The target is NITLEN_40402, a UPF0235 family protein from Nitrospiraceae, and the binder is an antibody Fv.

Target sequence: MTHPIVQDTKGGAIITIQVQPKASKSECVGLHGDALKVRVAAPPIDGRANDALLAFLAAQLKVPPSTLAIQAGAVGRHKRVLCTTLHAAEVLARLGLTAAKGPVV

Starting design: VH: EVQLVESGGSVVQPGRALRLSCAASGITLSDSMMYWVRQAPGKGLEWLGVIRSRGGKTYYADSVKGRFTISRDNSKNTLYLQMNSLRIEDTAVYYCAKRPDLFGDSEYGKEVWGQGTTVTVSS VL: QSVLTQPRSVSGSPGQSVTISCTGTSSDVGGFNFVSWYQQHPGKAPKFMIYDDSERLSGVPDRFSGSKSGNTASLIISGLQAEDEADYYCSSDEVNYGMVFGGGTQLTVL

This is the structural model for those sequences.
Amino acid sequence: MTHPIVQDTKGGAIITIQVQPKASKSECVGLHGDALKVRVAAPPIDGRANDALLAFLAAQLKVPPSTLAIQAGAVGRHKRVLCTTLHAAEVLARLGLTAAKGPVV
Amino acid sequence: EVQLVESGGSVVQPGRALRLSCAASGITLSDSMMYWVRQAPGKGLEWLGVIRSRGGKTYYADSVKGRFTISRDNSKNTLYLQMNSLRIEDTAVYYCAKRPDLFGDSEYGKEVWGQGTTVTVSS
Amino acid sequence: QSVLTQPRSVSGSPGQSVTISCTGTSSDVGGFNFVSWYQQHPGKAPKFMIYDDSERLSGVPDRFSGSKSGNTASLIISGLQAEDEADYYCSSDEVNYGMVFGGGTQLTVL
């Protein structure tokens, strides 16, 4: 509970993301307020930015893409991404974040 | 100008099927996320489902899953709602809408709704 | 799917403020879901007004504001005008691009 970016739920861990589309490459930028800012190399049409976000996060977390879903914010700049197979502590560790501090991966 | 025009609404008996159309202009449906919403007389809005262009992926509300099918014909730039096993409670005005992926970005458009088409299910 | 409860009707006088509530649960509105607001005049399609709980769409007057506290989202209309008389719907995101509307609230301007 000391890190609002990633929180445990009954269905898995929820990651709060601020997405920036139309980037030249997908990358994790860092903490931005109460969210993890992620650039995606995709335009925001027909869900392509969301697809790119999930693919990027799956690679960063080393999980199958099918374990990630947009829980909320499908059409907004803020997203809630559900990871069904990891607890929040493991998500934070794999992203290079900790309860007190940590680099963003 | 982006426009959506629904058609195909009519009066039908319970148990029958009906297909609604949504003709699009000013956008390419193969690049758009589209959804259907209905509104029964004097009642609120009810989301029915969405179709994405990539892979034709669809998601439906529980109330219509298994009875309604959303599809698209890209050569006609037209969205469809196939409604099977119609019930009296399916009586409503049916809207199609283009759903923006990211609000506030005028380059990628905004939410657009059609005028609606009326379906009446009565015996 | 979520169930969103709105009052059936609210009323206010020109120049006053009204608040329209949208109550869900700790698993949706109070949890991780985002709330949007729509305005619908009689015989017209809905107009999208607010997303991400509080963000106004371009062209929406700043007298419309959205907020969320606990399991309740609120649409606040200040400086009420005659043209604000309409039905107002909240909606909540669902997983995999789904959405749910509240039952709607009829606003009367007296």
């Amino acid at each position: 509970m000391t890190h609002p970016i990633v929180q445990d739920t009954k269905g898995g861990a929820i990651i709060t993301i601020q997405v920036q589309p139309k980037a030249s490459k997908s990358e994790c930028v860092g903490l931005h307020g109460d969210a993890l800012k992620v650039r995606v190399a995709a335009p925001p049409i027909d869900g392509r930015a969301n697809d790119a976000l999930l693919a990027f996060l799956a690679a960063q977390l080393k999980v199958p893409p099918s374990t990630l879903a947009i829980q909320a914010g499908a059409v907004g700049r803020h997203k809630r991404v559900l990871c069904t197979t990891l607890h929040a502590a493991e998500v934070l560790a794999r992203l290079g974040l900790t309860a007190a501090k940590g680099p963003v991966v | 100008e982006v426009q959506l025009v629904e058609s195909g609404g009519s009066v039908v008996q319970p148990g029958r099927a009906l297909r609604l159309s949504c003709a699009a202009s000013g956008i390419t449906l193969s690049d758009s996320m589209m959804y259907w919403v209905r509104q029964a007389p004097g009642k609120g809005l009810e989301w029915l489902g969405v179709i994405r262009s990539r892979g034709g992926k669809t998601y439906y509300a529980d109330s219509v899953k298994g009875r309604f099918t959303i599809s698209r014909d890209n050569s006609k730039n037209t969205l469809y709602l196939q409604m099977n096993s119609l019930r009296i409670e399916d009586t409503a005005v049916y809207y199609c809408a283009k759903r923006p992926d990211l609000f506030g970005d005028s380059e990628y458009g905004k939410e657009v709704w059609g005028q609606g088409t009326t379906v009446t299910v009565s015996s | 799917q979520s169930v969103l409860t709105q009052p059936r009707s609210v009323s206010g006088s020109p120049g006053q403020s009204v608040t329209i509530s949208c109550t869900g649960t700790s698993s949706d509105v109070g949890g991780f879901n985002f709330v949007s607001w729509y305005q619908q005049h009689p015989g017209k399609a809905p107009k999208f007004m607010i997303y991400d709980d509080s963000e106004r769409l371009s062209g929406v007057p700043d007298r419309f504001s959205g907020s969320k506290s606990g399991n309740t989202a609120s649409l606040i209309i200040s400086g009420l005008q005659a043209e604000d008389e309409a039905d107002y719907y909240c909606s909540s995101d669902e997983v995999n691009y789904g959405m749910v509307f509240g039952g709607g609230t009829q606003l009367t301007v007296l």

The site spans two target loops, Pro44 to Gly47 and Gly73 to Arg77, with the adjoining helix and strands. VH mainly faces the first and VL the second. Binder residues are marked VH or VL and numbered sequentially along each chain; unmarked residues are the target's. All structures and binding effects here are inferred by computation, and none has been observed experimentally. Each mutant is compared with the parent, the best design so far.

The first mutant is VH Ser53Lys/VL Asp93Arg. In CDR-H2 the serine grazes Asp46, while in CDR-L3 the aspartate rests on Ala72 and hydrogen bonds to the Gly73 backbone. Computed binding goes down sharply. The model cannot place the complex reliably, so new contacts are unknown; long cationic side chains may fit poorly at either position.

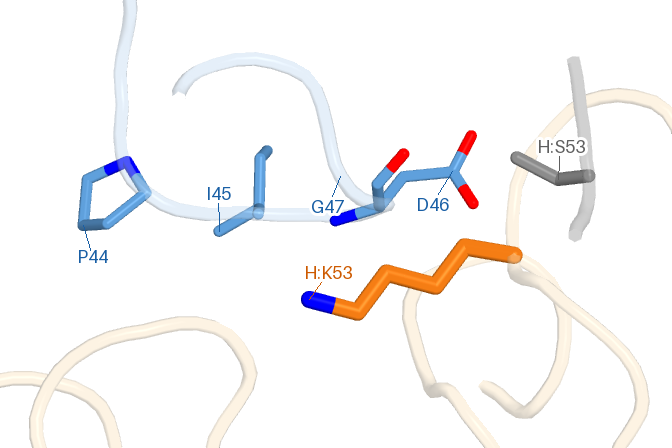
VH Ser53Lys near Asp46 and Gly47, with the old side chain gray, the new one orange and target residues blue. Each close-up shows one of several predicted models, with close polar atoms joined by dashes; the text counts only contacts that most of the models share.

In VH Ser32Tyr/VL Tyr97Phe, the CDR-H1 serine only brushes Asp46, and the CDR-L3 tyrosine lies against Ala74 and hydrogen bonds to Asn50. Computed binding goes down. VH Tyr32 reaches Ile45, and VL Phe97 keeps Ala74 but has no hydroxyl for Asn50, a possible cost.

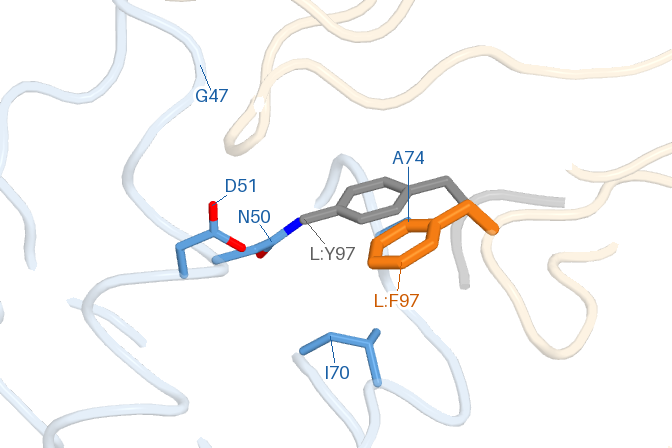
VL Tyr97Phe with Asn50, Ile70 and Ala74.

VH Asp101Ser/Asp105Tyr replaces two CDR-H3 acids. The first touches Pro44, Ile45 and Gly47, bonding to the Gly47 backbone; the second forms a salt bridge with Lys22. The pair sends computed binding down. The serine bonds to the Asp46 and Gly47 backbone and the tyrosine meets Pro21 and Pro44, which perhaps does not repay the lost salt bridge.

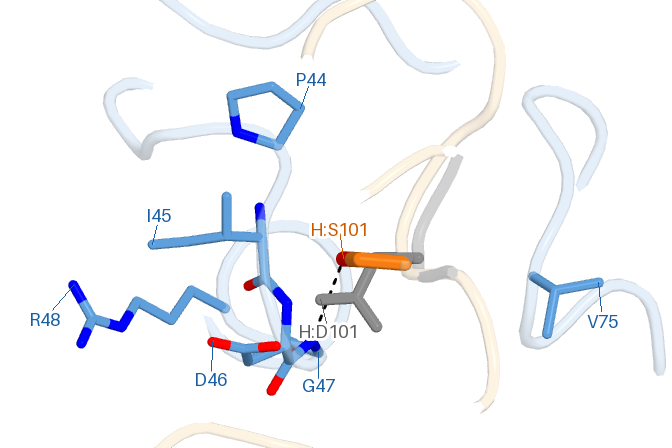
VH Asp101Ser beside the stretch from Pro44 to Arg48.

VH Asp101Ser/Phe103Trp combines the same serine swap with replacement of a CDR-H3 ring that leans on Val75, to which it also bonds backbone to backbone. Computed binding holds about level. The serine now bonds to the Pro44 backbone, the tryptophan spreads over Val19, Pro21, Pro44, Ala49 and Lys79, and VH Leu102 takes over Val75. The loop seems to trade contacts without net profit, and the parent stays.

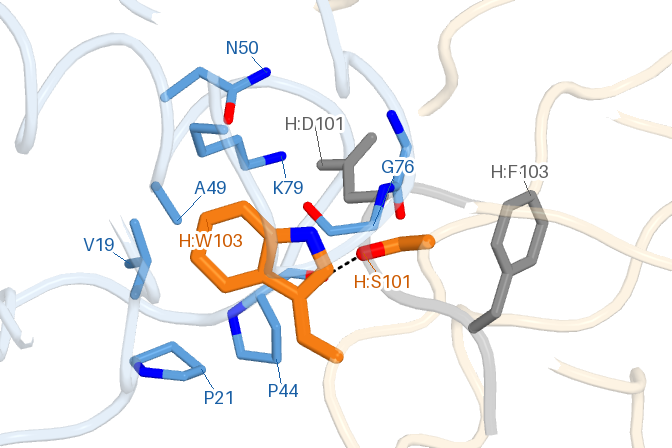
VH Asp101Ser/Phe103Trp among Val19, Pro21, Pro44, Val75 and Lys79.

VH Asp101Trp/VL Tyr97Thr changes the acid bonded to Gly47 and the tyrosine bonded to Asn50. Down goes computed binding. The tryptophan reaches widely, including Val19, Ala49, Asn50 and Lys79, but the threonine makes no lasting contact, and VH Arg52 leaves Asp51 for Asp46. Added bulk apparently fails to offset the displaced interactions.

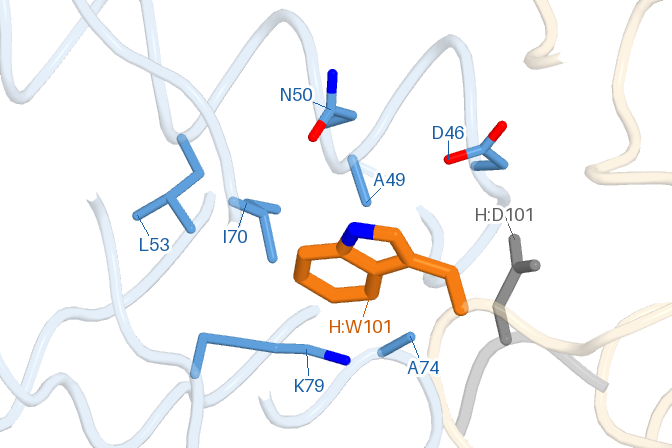
VH Asp101Trp with Asp46, Ala49, Asn50 and Lys79.

Next is VH Met33Glu/Arg54Lys. The CDR-H1 methionine skims Asp46, Gly47 and Val75; the CDR-H2 arginine pairs with Asp51 but presses against the likewise positive Arg48. Computed binding goes up, and this mutant becomes the parent. The glutamate settles against Asp46 and Gly47, the lysine keeps Arg48 contact without the close charge opposition, and VH Asp31 gains a backbone bond to Asp46. Less repulsion and a better seated loop could each contribute.

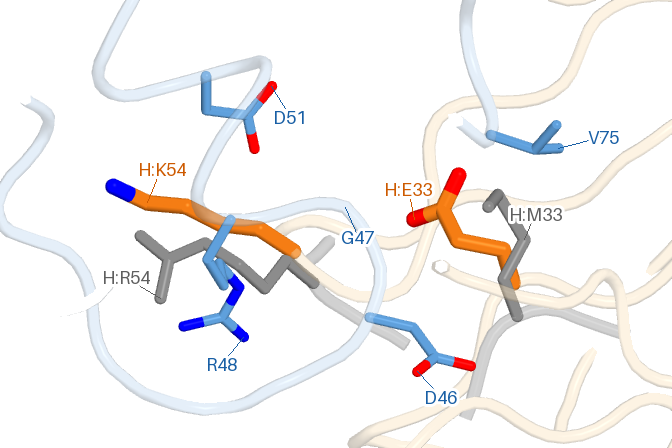
VH Met33Glu/Arg54Lys with Asp46, Gly47, Arg48 and Asp51.

VH Asp101Arg/Gly104Ser alters an aspartate that still bonds to Gly47 but now sits close to the like charge of Asp46, and a CDR-H3 glycine with no stable contact. Computed binding goes down steeply. The arginine touches Asp46 without forming a salt bridge, the Gly47 bond disappears, and the serine finds no partner. Losing that bond may outweigh any relief from repulsion.

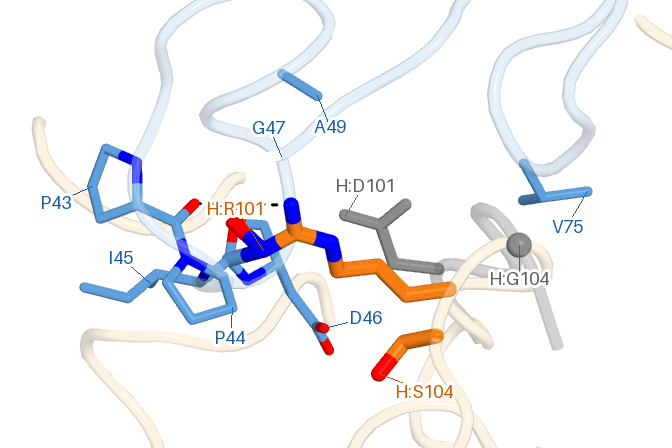
VH Asp101Arg/Gly104Ser facing the stretch from Pro43 to Gly47.

VH Lys98Glu/Asp101Lys reverses two CDR-H3 charges: the lysine that now forms a salt bridge with Asp46, and the aspartate bonded to Gly47. For this pair, computed binding goes down. The glutamate holds nothing, the new lysine only grazes Ile45 and Asp46, and VH Asp31 and VH Ser53 lose their bonds to the Asp46 backbone. The positive charge evidently cannot just be moved along the loop.

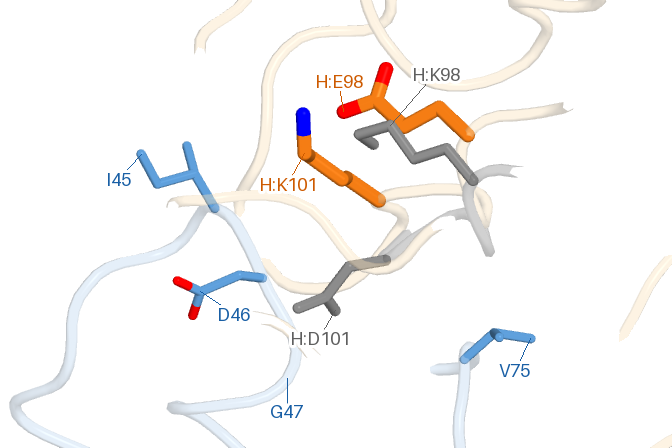
VH Lys98Glu/Asp101Lys with Ile45, Asp46 and Gly47.

In VH Arg99Met/VL Asp93Tyr, the CDR-H3 arginine rests on Val75 and the aspartate holds Ala72 and the Gly73 backbone. Computed binding goes a long way down. The methionine keeps Val75, but the tyrosine meets Ala74 instead, the binder shifts, and VH Arg52 loses Asp51. As with the earlier arginine, a large side chain at VL 93 may not fit.

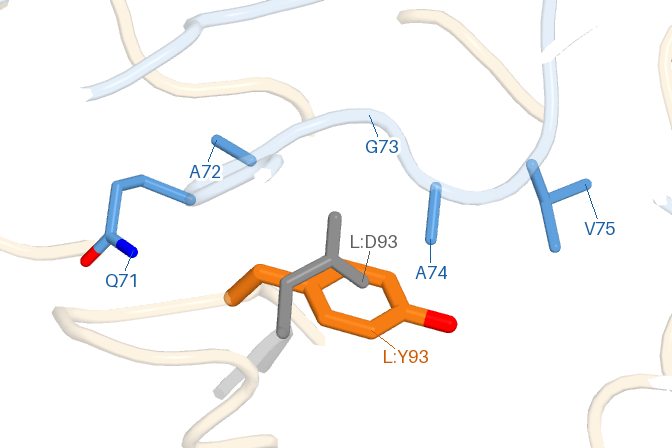
VL Asp93Tyr beside the stretch from Gln71 to Val75.

VH Lys98Ile/VL Gly31Ser replaces the salt-bridge partner of Asp46 and a CDR-L1 glycine at the edge of Arg80. The result is computed binding down by a wide margin. Neither new residue holds the target, and VH Asp31 lets go of Ile45 and Asp46. Leaving Asp46 without its countercharge is a plausible cause.

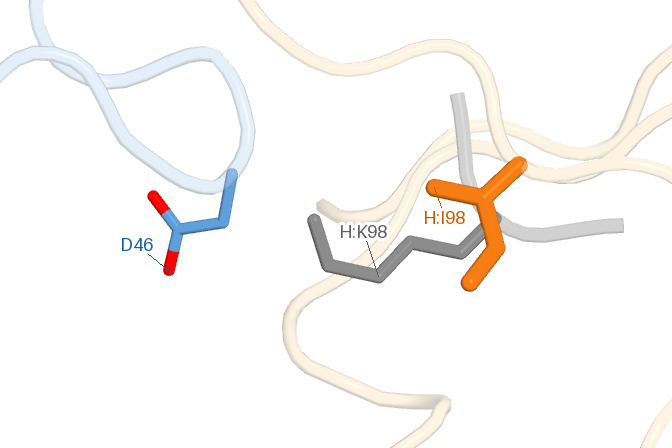
VH Lys98Ile with Asp46.

VL Tyr51Thr/Val95Glu swaps a framework tyrosine lying against Gly76 and a CDR-L3 valine against Gln71. Computed binding goes up, so both swaps carry forward. The threonine only brushes Val75, and the glutamate only brushes Gln71. These lighter contacts do not explain the gain.

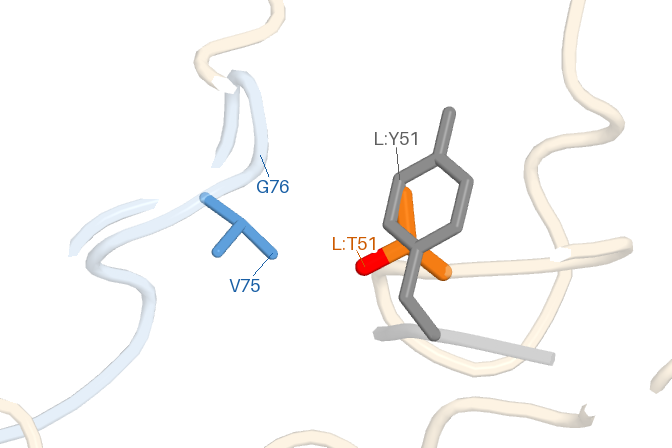
VL Tyr51Thr with Val75 and Gly76.

VH Gly104Leu/VL Asp52Asn changes a glycine now just within reach of Arg77 and a CDR-L2 aspartate that contacts Gly76 and His78, bonding to the His78 side chain and the Arg77 and His78 backbone. With these swaps computed binding goes up, and both join the parent. The leucine covers Pro44, Ile45 and Asp46, while the asparagine keeps the backbone bonds but drops the side-chain one. VH Ser53 gains a bond to Arg48, and VL Glu55 one to the Arg77 backbone. New nonpolar burial may help, though the swaps are not separated.

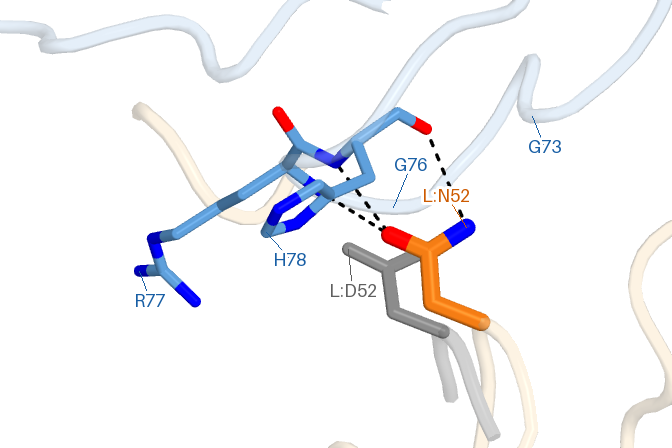
VL Asp52Asn with Gly76, Arg77 and His78.

VH Ser53Met/Leu104Ile replaces the serine bonded to Arg48 and the Asp46 backbone, along with the leucine covering Pro44 to Asp46. Computed binding goes down heavily. The methionine touches Gly47 and Arg48 without those bonds, the isoleucine merely skims Val75 and Gly76, and CDR-H1 loses bonds to Asp46. Either the missing hydroxyl or the isoleucine's branching near the backbone could unsettle the fit.

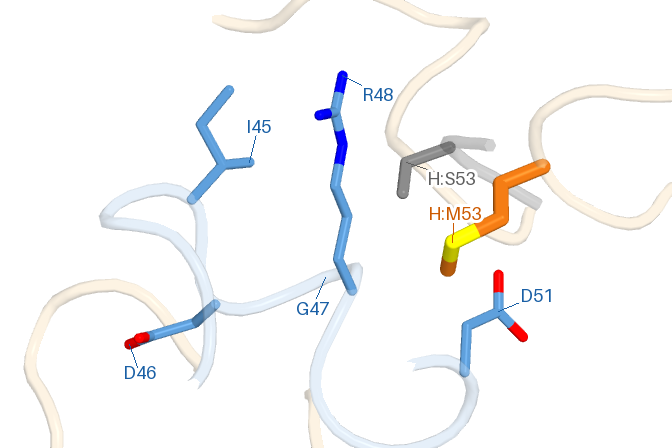
VH Ser53Met with Asp46, Gly47 and Arg48.

In VH Arg99Phe/VL Tyr97Leu, the arginine lies along Val75, and the tyrosine now rests on Ile70 and Ala74. This takes computed binding down. The phenylalanine scarcely reaches Asp46 and Val75, and the leucine scarcely reaches Ala74. Both are hydrophobic, yet their shapes seem to match these surfaces less well.

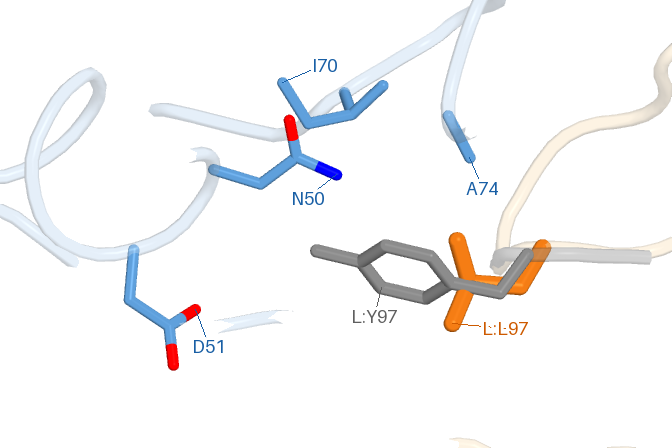
VL Tyr97Leu with Asn50, Ile70 and Ala74.

VH Arg52Ala/VL Phe34Met removes a CDR-H2 arginine that binds Asp51 and the Gly47 backbone, and a CDR-L1 ring set against Ala72, Gly73, His78, Lys79 and Arg80. Computed binding goes far down. The alanine reaches nothing, and the methionine retains only Ala72 and Arg80. Each chain probably loses an anchor, in unknown shares.

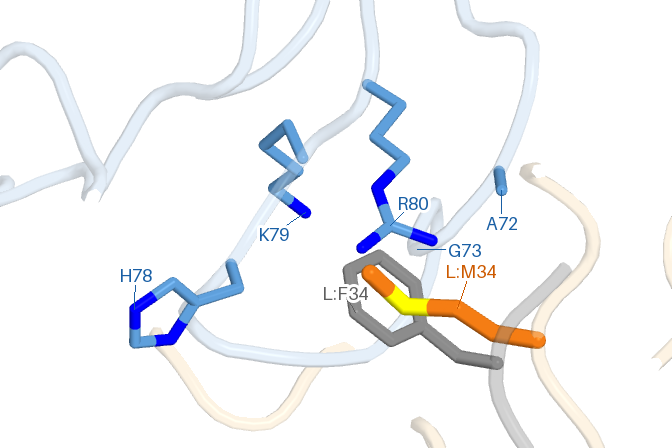
VL Phe34Met with Ala72, Gly73, His78, Lys79 and Arg80.

VH Lys98Gln/VL Phe32Asp replaces the lysine paired with Asp46 and a CDR-L1 ring that covers Gln7, Thr9, Ile14 and Arg80, its backbone bonded to the last. Computed binding goes down markedly. The glutamine has no lasting partner, and the aspartate keeps only Arg80, without a salt bridge. The lost charge pair and the uncovered strand surface probably both count.

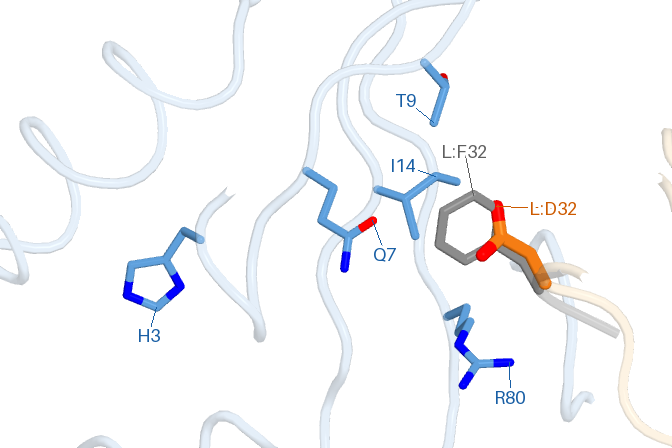
VL Phe32Asp with Gln7, Thr9, Ile14 and Arg80.

VH Ser53Val/VL Glu55Ser changes the serine bonded to Asp46 and Arg48, and a CDR-L2 glutamate that holds Arg77 by both a salt bridge and a backbone bond. The move in computed binding is large and downward. The valine simply touches Arg48, and the new serine makes no stable contact. Losing polar links to both target loops is the likely reason.

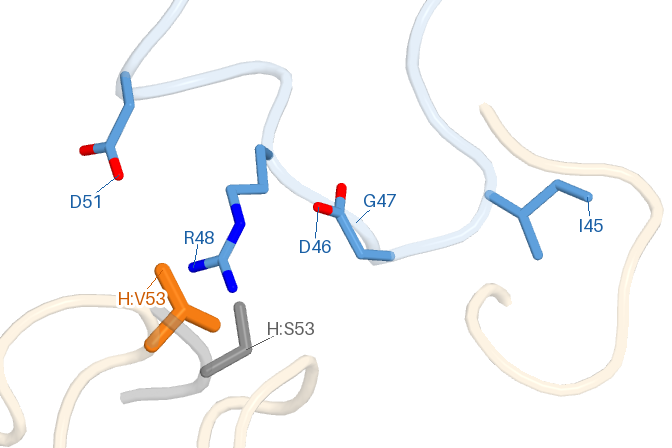
VH Ser53Val with Asp46, Gly47 and Arg48.

VH Ser53Asn/Tyr108Arg replaces that same hydrogen-bonding serine and a CDR-H3 tyrosine that now only skirts Asp46. Computed binding goes down substantially. The asparagine bonds to the Gly47 backbone instead, and the arginine forms a salt bridge with Asp46, but VH Asp31 and VH Glu33 lose their bonds to that residue. Even a polar replacement may be too large at VH 53.

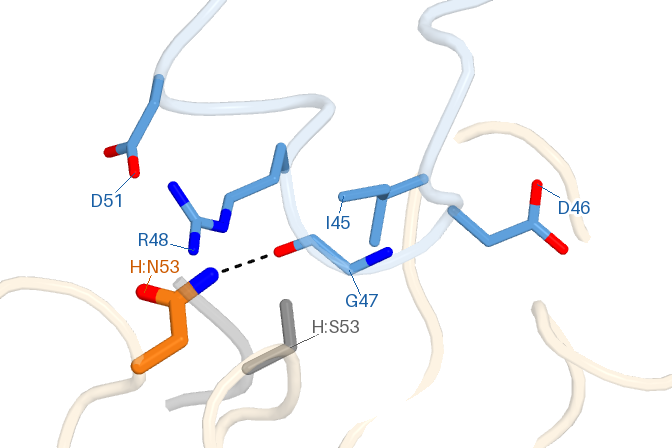
VH Ser53Asn with Asp46, Gly47 and Arg48.

The best design overall carries VH Met33Glu/Arg54Lys/Gly104Leu and VL Tyr51Thr/Asp52Asn/Val95Glu. Its computed binding is far above that of the start, and its interface is modelled with confidence.

Final design: VH: EVQLVESGGSVVQPGRALRLSCAASGITLSDSEMYWVRQAPGKGLEWLGVIRSKGGKTYYADSVKGRFTISRDNSKNTLYLQMNSLRIEDTAVYYCAKRPDLFLDSEYGKEVWGQGTTVTVSS VL: QSVLTQPRSVSGSPGQSVTISCTGTSSDVGGFNFVSWYQQHPGKAPKFMITNDSERLSGVPDRFSGSKSGNTASLIISGLQAEDEADYYCSSDEENYGMVFGGGTQLTVL

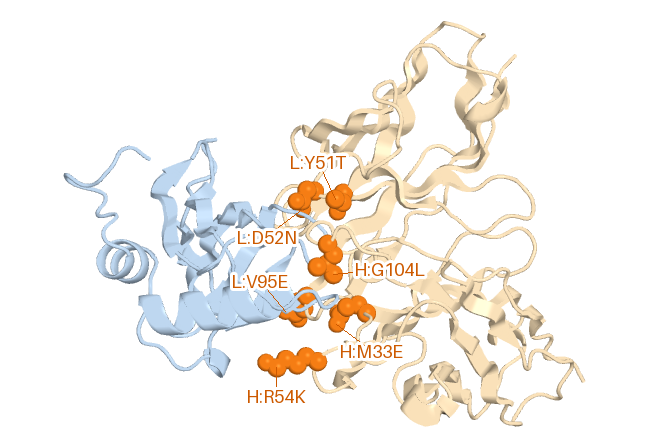
The whole final complex, with the target pale blue, the binder pale orange and side chains that differ from the start as orange spheres.

Since every mutant carries two swaps, the preferences at single positions remain inferences. Around Asp46, the predictions favor a network of polar contacts: backbone bonds from VH Asp31 and VH Glu33, a small hydroxyl at VH 53, and a lysine at VH 98 as countercharge. VH Arg52 pairs with Asp51, and VH Asp101 bonds to Gly47, although serine there is tolerated in one pairing. Lysine at VH 54 appears to suit the space beside Arg48. For nonpolar cover, the favored design has VH Leu104 over Pro44 and Ile45, VH Phe103 toward Val19 and Pro21, and VH Arg99 and VH Leu102 against Val75.

In VL, the predictions favor aromatic rings at 32 and 34 over the strands around Arg80, and tyrosine at 97 against Ile70 and Ala74. Short polar side chains at VL 93 and VL 52 bond to the backbone of Gly73, Arg77 and His78, while VL Glu55 pairs with Arg77. They argue against enlarging VH 53 or VL 93, removing the charge at VH 98 or VH 52, placing a cation at VH 101, or giving up the VL rings. Above all, they disfavor new contacts that come at the expense of the bonds around Asp46.